Q: The target is a bacterial DUF4258 domain-containing protein.

Target sequence: MAEEKLYELSEHARESRRKRPVIRMEWIEEVLKQPQLVEGDSVDAELEHRLGRIQEYDGRALRVIVKKDTTPLRIITFYFDRKMRRRL

Starting nanobody, numbered sequentially along its chain: DVQLVESGGGLVQPGGSLRLSCAASGFTFSDYSMSWFRQAPGKEREFIGAILDDGSFTYYADSEKGRFTISRDNSKNTLYLQMNSLRPEDTAVYYCAAIEGWPGSEEEDYDYWGQGTLVTVSS

Predicted structure:
């Protein structure tokens, strides 16, 4: 039975995870599966931003950037977006 | 005490090449994504491209794909723009900018800006 992956991390995303260990993988997964907001990237039409509040971490807005139409879904990076916190 | 200082601008002939530098100080450079913008006379500032904080991902406005290359050296706190096959329409003041987050095309999102360096492409 082949392993089925819903997402994969880019090299930058792996480094971002090491650099920001407070951001848990479970939170990234939740935003990917049930985003509160999905935006296209203003520069690169192949990129998509998914956002969601992380209640376990003060309701902060987590932004996850992915490459659209990839299987598994390729995560480019993620971070807490201070400017979107109140707007979700 | 945050500073971004662009350098390397000047006069170059059409078809020529130029490398711009942006020296950073007063903040942790390796925590910031960086972008280049430019502003031609009488026009709004325009996004050229960006590079993520560790240098592993770059992306560019469609109009600049293939001619310009962004790189960074976090050990020197320096951002670079290599411009090739220059045209008169590339004449502009070139700015570097820093953001803690995704480096998109919206200039209002950026935390810090340089003062700019002038590039003139003319015969």
């Amino acid at each position: 039975m082949a392993e089925e992956k819903l997402y994969e991390l880019s090299e930058h995303a792996r480094e971002s995870r090491r650099k920001r260990p407070v951001i848990r993988m479970e939170w990234i997964e939740e935003v990917l599966k049930q985003p509160q907001l999905v935006e296209g990237d203003s520069v690169d039409a192949e990129l998509e931003h998914r956002l969601g509040r992380i209640q376990e971490y003060d309701g902060r807005a987590l932004r996850v950037i992915v490459k659209k139409d990839t299987t598994p879904l390729r995560i480019i990076t993620f971070y807490f977006d201070r400017k979107m916190r109140r707007r979700l | 005490d945050v500073q971004l200082v662009e350098s390397g601008g000047g006069l170059v002939q059409p078809g020529g090449s130029l490398r711009l530098s942006c020296a950073a100080s007063g903040f942790t450079f390796s925590d910031y994504s960086m972008s280049w913008f430019r502003q031609a006379p009488g026009k709004e500032r325009e996004f050229i491209g960006a590079i993520l904080d560790d240098g592993s991902f770059t992306y560019y406005a469609d109009s600049e794909k293939g001619r310009f290359t962004i790189s960074r050296d976090n050990s020197k706190n320096t951002l670079y723009l290599q411009m090739n096959s220059l045209r008169p329409e590339d004449t502009a003041v070139y700015y570097c900018a820093a953001i803690e987050g995704w480096p998109g095309s919206e200039e209002e999102d950026y935390d810090y800006w340089g003062q700019g360096t002038l590039v003139t492409v003319s015969s």

A: All structures and effects on binding described here are computed predictions, not measurements.

Q: Binder G101, in CDR3, only grazes target Y79. Is the G101V variant predicted to bind more strongly?

A: No, it is predicted to bind more weakly, so the start remains the parent sequence. The variant has no reliable pose, which leaves the reason uncertain. The loop may need glycine's small size or backbone freedom.

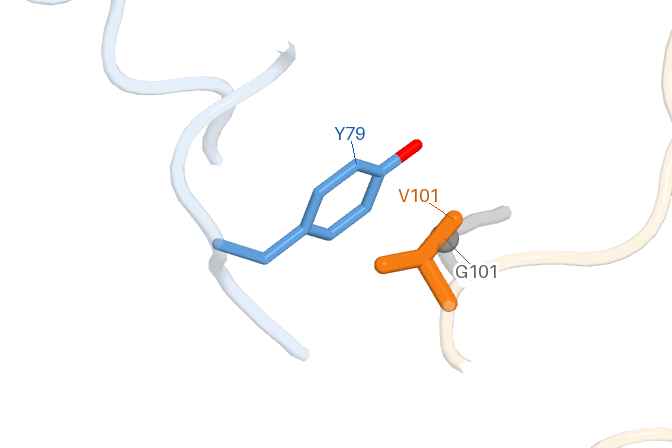
G101V beside target Y79, with the old side chain in gray, the new one in orange and target residues in blue. Here and below, any dashes link polar atoms that lie close in one sampled model; the description keeps to bonds found in a majority of the models.

Q: Binder W102, also in CDR3, lies against target D41, L47, H49, I65, T77 and Y79, with a hydrogen bond to D41 and a backbone hydrogen bond to Y79. Is W102K a favorable change?

A: No, it is predicted to be very unfavorable and is dropped. No dependable pose emerges. A flexible, charged lysine probably cannot replace a broad ring on this partly hydrophobic strand surface.

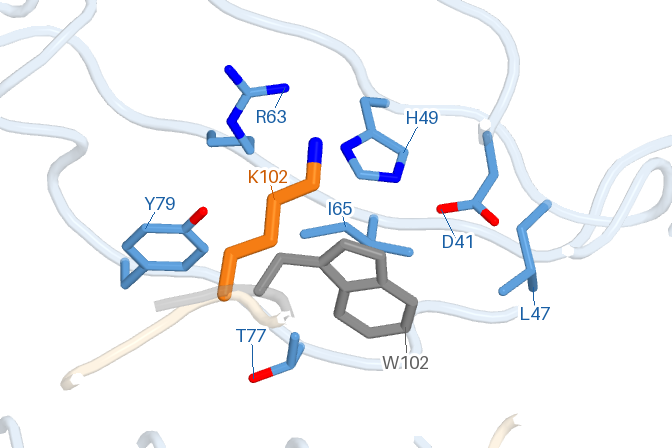
W102K laid onto the parent's pose, with target D41, L47, H49, R63, I65, T77 and Y79.

Q: In CDR2, binder D54 hydrogen-bonds to target H12 and rests against H12 and E15, both in a helix. Briefly: D54S and binding?

A: It greatly improves predicted binding and enters the parent sequence. Serine keeps those contacts, while binder S56 gains packing against target E11 and a hydrogen bond to the H12 backbone. Removing a negative charge beside target E15 likely relieves repulsion without sacrificing the hydrogen bond.

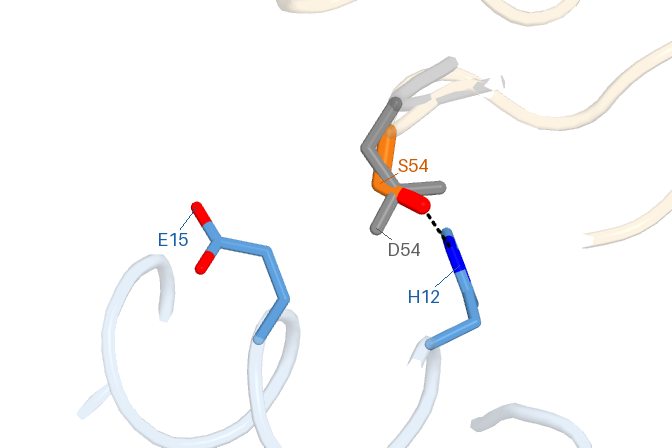
D54S with target H12 and E15.

Q: Binder L52, in CDR2, sits against target H12 and T77. True or false: L52F would cost some binding.

A: True, much of the predicted binding is lost, so leucine stays. The variant cannot be placed reliably. A larger, rigid ring may fit poorly between the target's helix and strand.

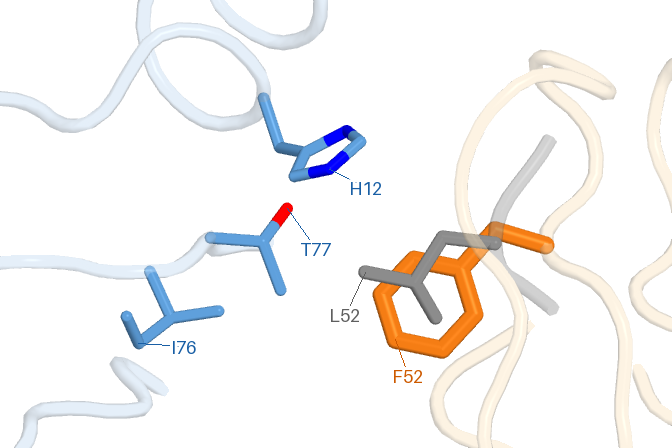
L52F with target H12, I76 and T77.

Q: Binder D31, in CDR1, forms a salt bridge with target K19. Verdict on D31V?

A: About neutral in the prediction, and it is not carried forward. Valine makes no lasting target contact, which suggests that the salt bridge contributes little overall.

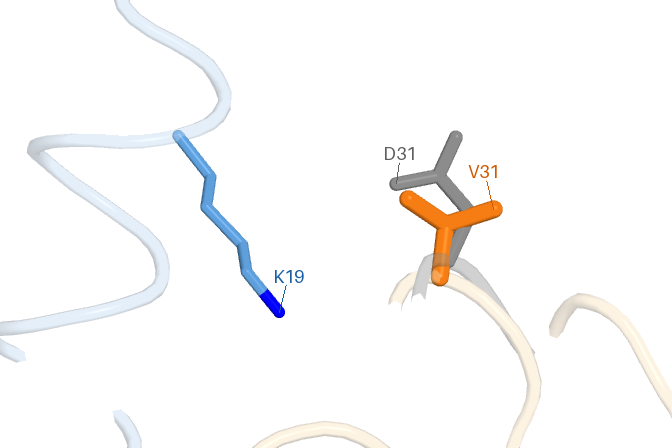
D31V with target K19.

Q: With S54 in place, binder W102 still covers the target's strands and hydrogen-bonds to D41 and Y79. Does W102K weaken or strengthen binding here?

A: It sharply weakens predicted binding and is dropped. Again there is no trustworthy pose. The improvement in CDR2 apparently cannot make up for losing the tryptophan.

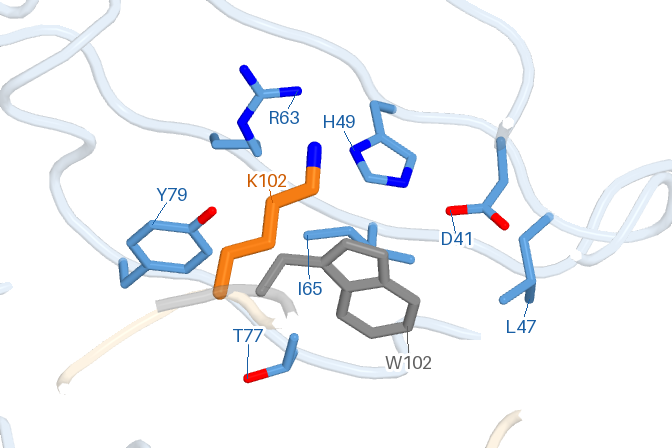
W102K laid onto the parent's pose, beside target D41, L47, H49, R63, I65, T77 and Y79.

Q: Binder F57, in CDR2, touches target L47 and I76, while binder E107, in CDR3, has no stable target contact. Is F57Y+E107L predicted to bind more strongly?

A: Yes, stronger binding is predicted, and both edits join the parent sequence. Binder Y57 touches only I76, and L107 still has no stable partner. Elsewhere, binder E100 gains a salt bridge to target R82, and binder W102 gains packing against target D41 and I76. The benefit may be indirect, and neither edit can be credited alone.

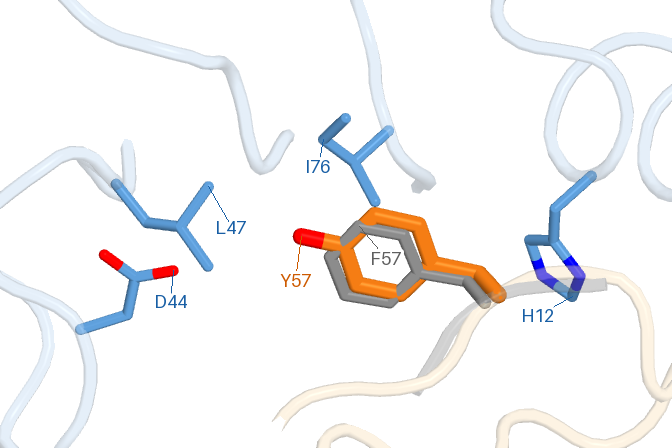
F57Y with target H12, D44, L47 and I76.

Q: Binder S56, in CDR2, touches target E11 and hydrogen-bonds to the backbone of H12. Is S56L a favorable change?

A: Yes, it is predicted to be favorable, and the parent sequence takes it on. Leucine lies against both E11 and H12. The hydrogen bond from binder D53 to target H12 disappears, as do binder S54's contact with target E15 and binder E100's bridge to target R82. More nonpolar packing along the helix seems to outweigh these losses.

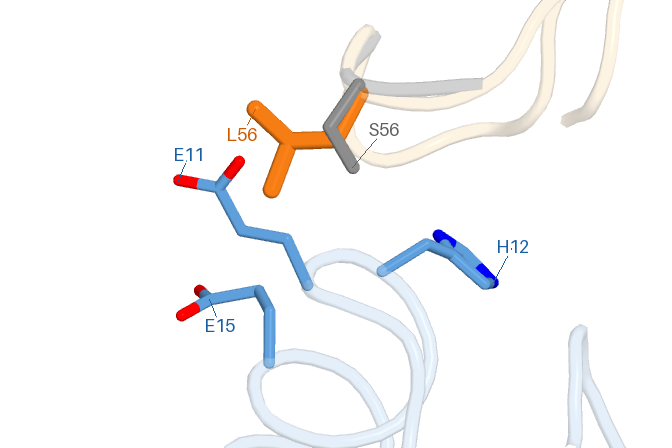
S56L with target E11, H12 and E15.

Q: Binder D31 pairs with target K19, and binder L56 covers target E11 and H12. Briefly: D31S+L56S and binding?

A: The pair impairs predicted binding and is not kept. S31 only brushes K19. S56 returns to its earlier contacts, and binder D53 and S54 regain theirs with target H12 and E15, respectively. Losing leucine is the likelier cause, since S56L helps alone and D31V changes little.

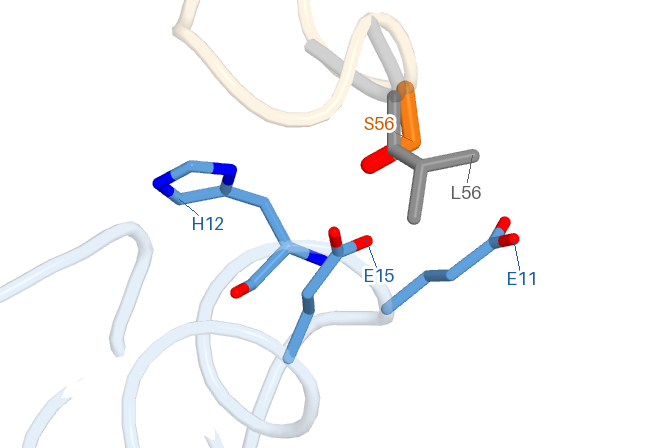
L56S with target E11, H12 and E15.

Q: Binder D53, in CDR2, forms salt bridges with target K19 and R20, and binder W102 spans the target's strands. True or false: D53W+W102K would cost some binding.

A: True, the predicted loss is large, and both edits are dropped. No reliable pose is found. Since W102K is already very damaging alone in earlier parents, this says little about the cost of replacing D53.

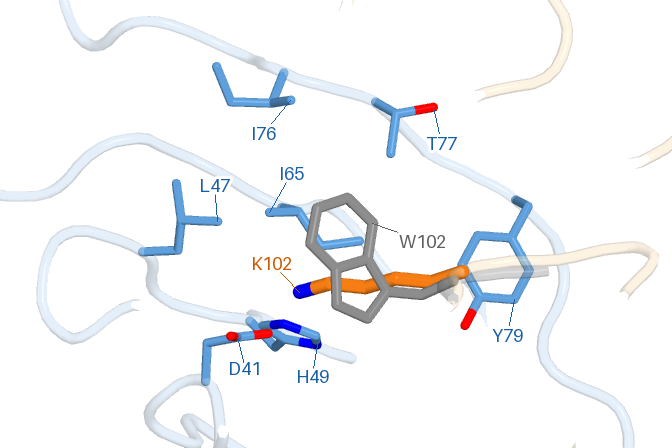
W102K laid onto the parent's pose, with target D41, L47, H49, I65, I76, T77 and Y79.

Q: Binder Y59, in CDR2, rests on V43 and D44 in a target loop. Verdict on Y59W?

A: Detrimental to predicted binding, so tyrosine stays. Tryptophan touches the same residues, and the contacts do not explain the loss.

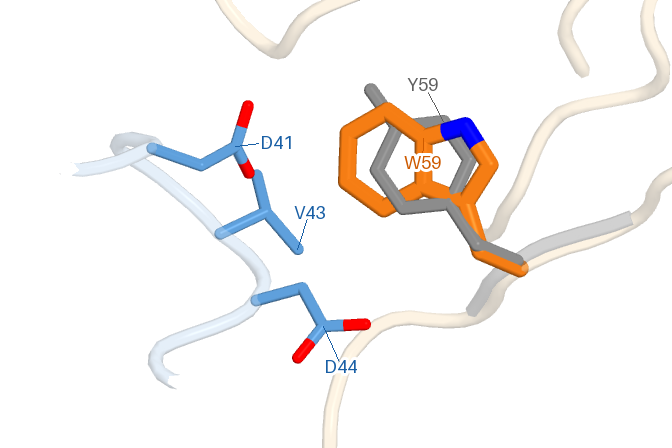
Y59W with target D41, V43 and D44.

Q: Binder D31 bridges to target K19, and binder S105, in CDR3, hydrogen-bonds to S42 in a target loop. Does D31S+S105P weaken or strengthen binding?

A: Neither; predicted binding is about steady, and the parent sequence is unchanged. S31 has no lasting contact, while P105 rests against target V43 and gives up the bond to S42. The new packing may offset the lost polar contact, though the proline's effect is not isolated.

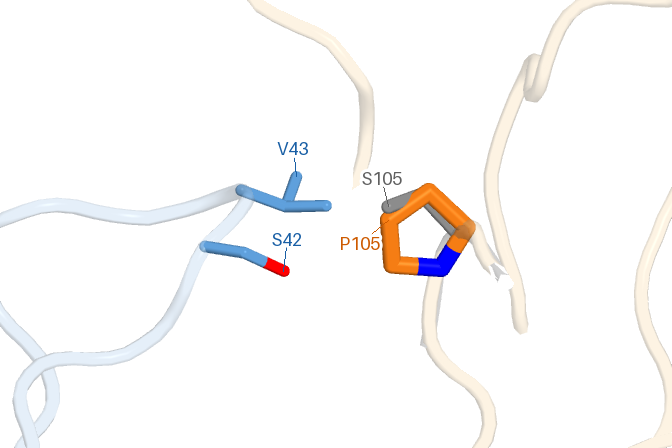
S105P with target S42 and V43.

Q: Binder L52 still touches target H12 and T77, now with L56 and Y57 in its own loop. Is the L52F variant predicted to bind more strongly in this setting?

A: No, it is predicted to bind far more weakly and is dropped. This time the ring is placed against H12 and T77, and binder S54 and W102 gain packing against target E15 and D41, respectively. Those contacts do not account for the drop, though both results with phenylalanine would fit a space too tight for it.

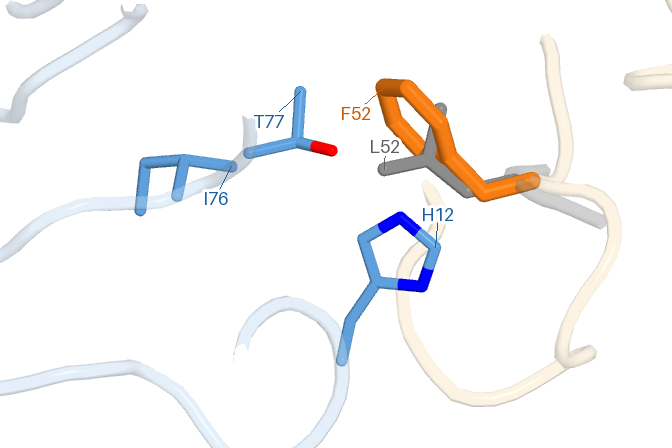
L52F beside target H12, I76 and T77.

Q: D31K reverses the charge of the binder residue that pairs with target K19. Is that a favorable change?

A: It is predicted to be roughly neutral and is not kept. Lysine loses the salt bridge and only skims target R20, while binder W102 gains packing against target D41. The long side chain can probably keep its charge away from the target's basic residues.

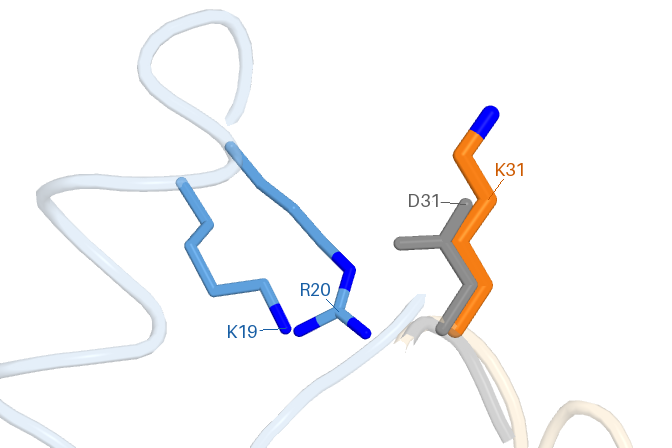
D31K with target K19 and R20.

Q: Binder S54 touches and hydrogen-bonds to target H12, and binder L56 lies on target E11 and H12. Briefly: S54D+L56S and binding?

A: Together they severely impair predicted binding, so neither is kept. D54 retains the hydrogen bond and sits against H12 and E15, while S56 hardly reaches E11 or H12. This undoes two edits that each help alone, likely restoring repulsion with target E15 while removing leucine's packing.

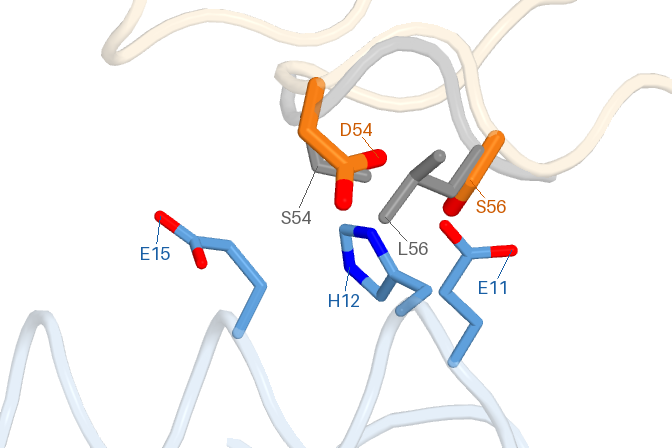
S54D+L56S with target E11, H12 and E15.

Q: Binder L56 covers target E11 and H12, and binder G101 just reaches target Y79. True or false: L56N+G101W would cost some binding.

A: True, predicted binding falls, and the pair is dropped. N56 still touches E11 and H12, W101 lies against target R20 and Y79, and binder S54 regains contact with target E15. However, binder W102 loses its backbone hydrogen bond to target Y79, and binder S105 loses its bond to target S42. Bulk at 101 may displace CDR3, consistent with G101V, but the polar asparagine could share the blame.

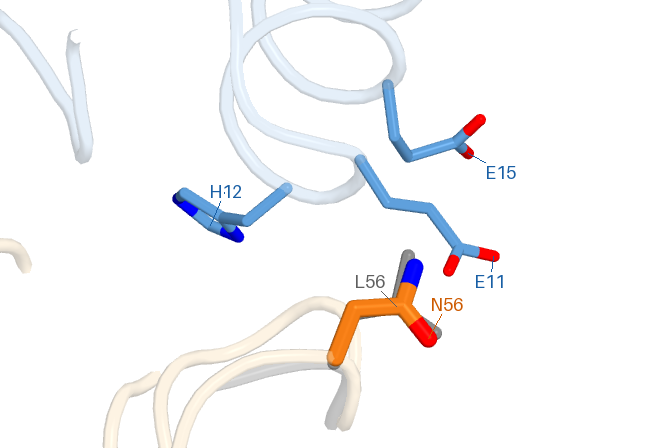
L56N with target E11, H12 and E15.

Q: The parent sequence still has its salt bridge from binder D31 to target K19. Verdict on D31S alone?

A: About neutral for predicted binding, so aspartate stays. Serine makes only glancing contact with K19, and binder W102 gains packing against target D41. This supports reading the loss in D31S+L56S as the cost of removing leucine.

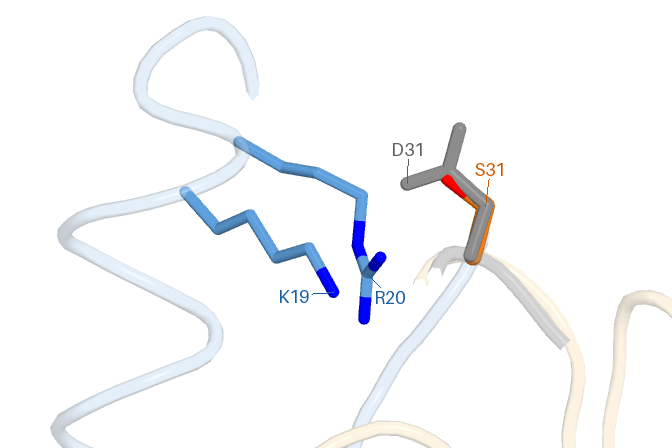
D31S with target K19 and R20.

Q: In CDR1, binder S30 makes a backbone hydrogen bond to target K19, next to D31's salt bridge. Does S30M+D31W weaken or strengthen binding?

A: Neither; computed binding is about the same, and the edits are not carried forward. M30 keeps the backbone bond, which needs no particular side chain. W31 trades the salt bridge for packing against target K19 and R20. This part of the interface seems to have room for larger residues without rewarding them.

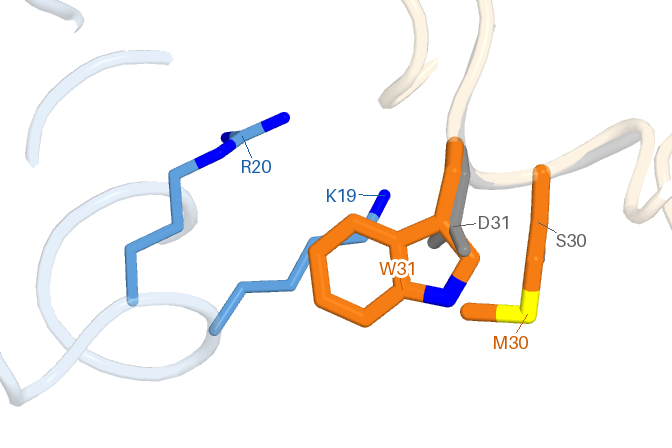
S30M+D31W with target K19 and R20.

Q: Binder W102 lies on target L47, H49, I65, T77 and Y79, with hydrogen bonds to D41 and Y79. Is the W102N variant predicted to bind more strongly?

A: No, far weaker binding is predicted, and tryptophan stays. The binder adopts a different pose, in which N102 hydrogen-bonds to target Y57 and touches target F80. Like lysine, asparagine probably lacks the broad surface that anchors CDR3 on the strands.

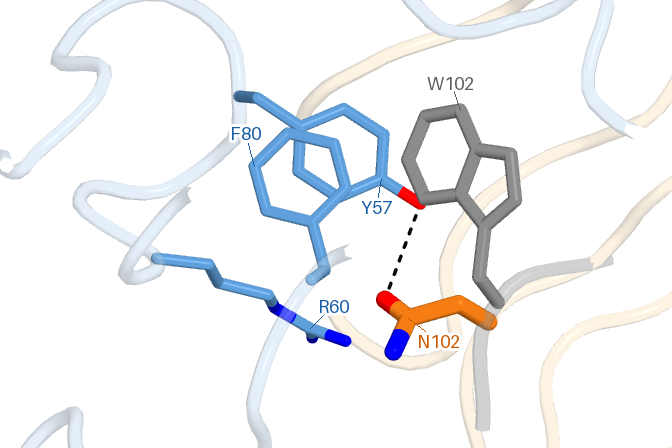
W102N with the parent binder laid onto the variant's pose, beside target Y57, R60 and F80.

Q: Which sequence comes out best overall?

A: The one carrying D54S+S56L+F57Y+E107L. It is predicted to bind far better than the start, and its interface is modelled with confidence.

Final sequence: DVQLVESGGGLVQPGGSLRLSCAASGFTFSDYSMSWFRQAPGKEREFIGAILDSGLYTYYADSEKGRFTISRDNSKNTLYLQMNSLRPEDTAVYYCAAIEGWPGSELEDYDYWGQGTLVTVSS

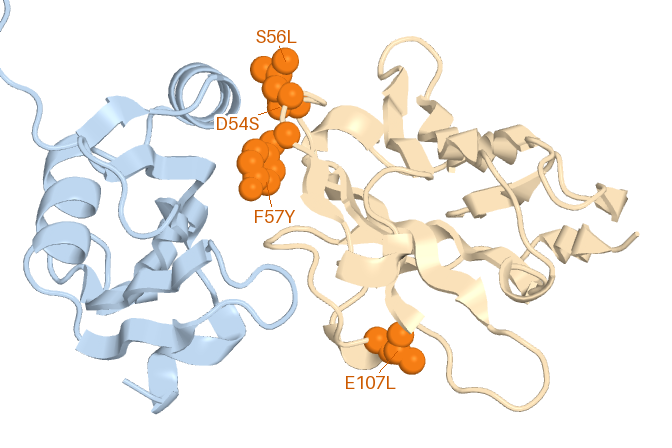
The whole final complex, with the target in pale blue, the binder in pale orange and the side chains that differ from the start as orange spheres.

Q: What does this target want from a binder?

A: The predictions favor a tryptophan at binder position 102, spread across the target's strands, with glycine beside it at 101. Along the target helix bearing E11, H12 and E15, they favor a small, uncharged hydrogen-bonding residue at binder 54 and leucines at 52 and 56. Binder Y57 and L107 are favored as a pair, and tyrosine is preferred to tryptophan at 59.

The modelled interface also includes binder F47 against target V43, and salt bridges from binder D53 to target K19 and R20 and from binder D109 to target K83, though no variant isolates their worth. Binder 31 accepts very different side chains, and 30 and 105 appear tolerant in paired edits.

The predictions argue against lysine or asparagine at binder 102, phenylalanine at 52, aspartate at 54 and serine at 56, and probably against added bulk at 101.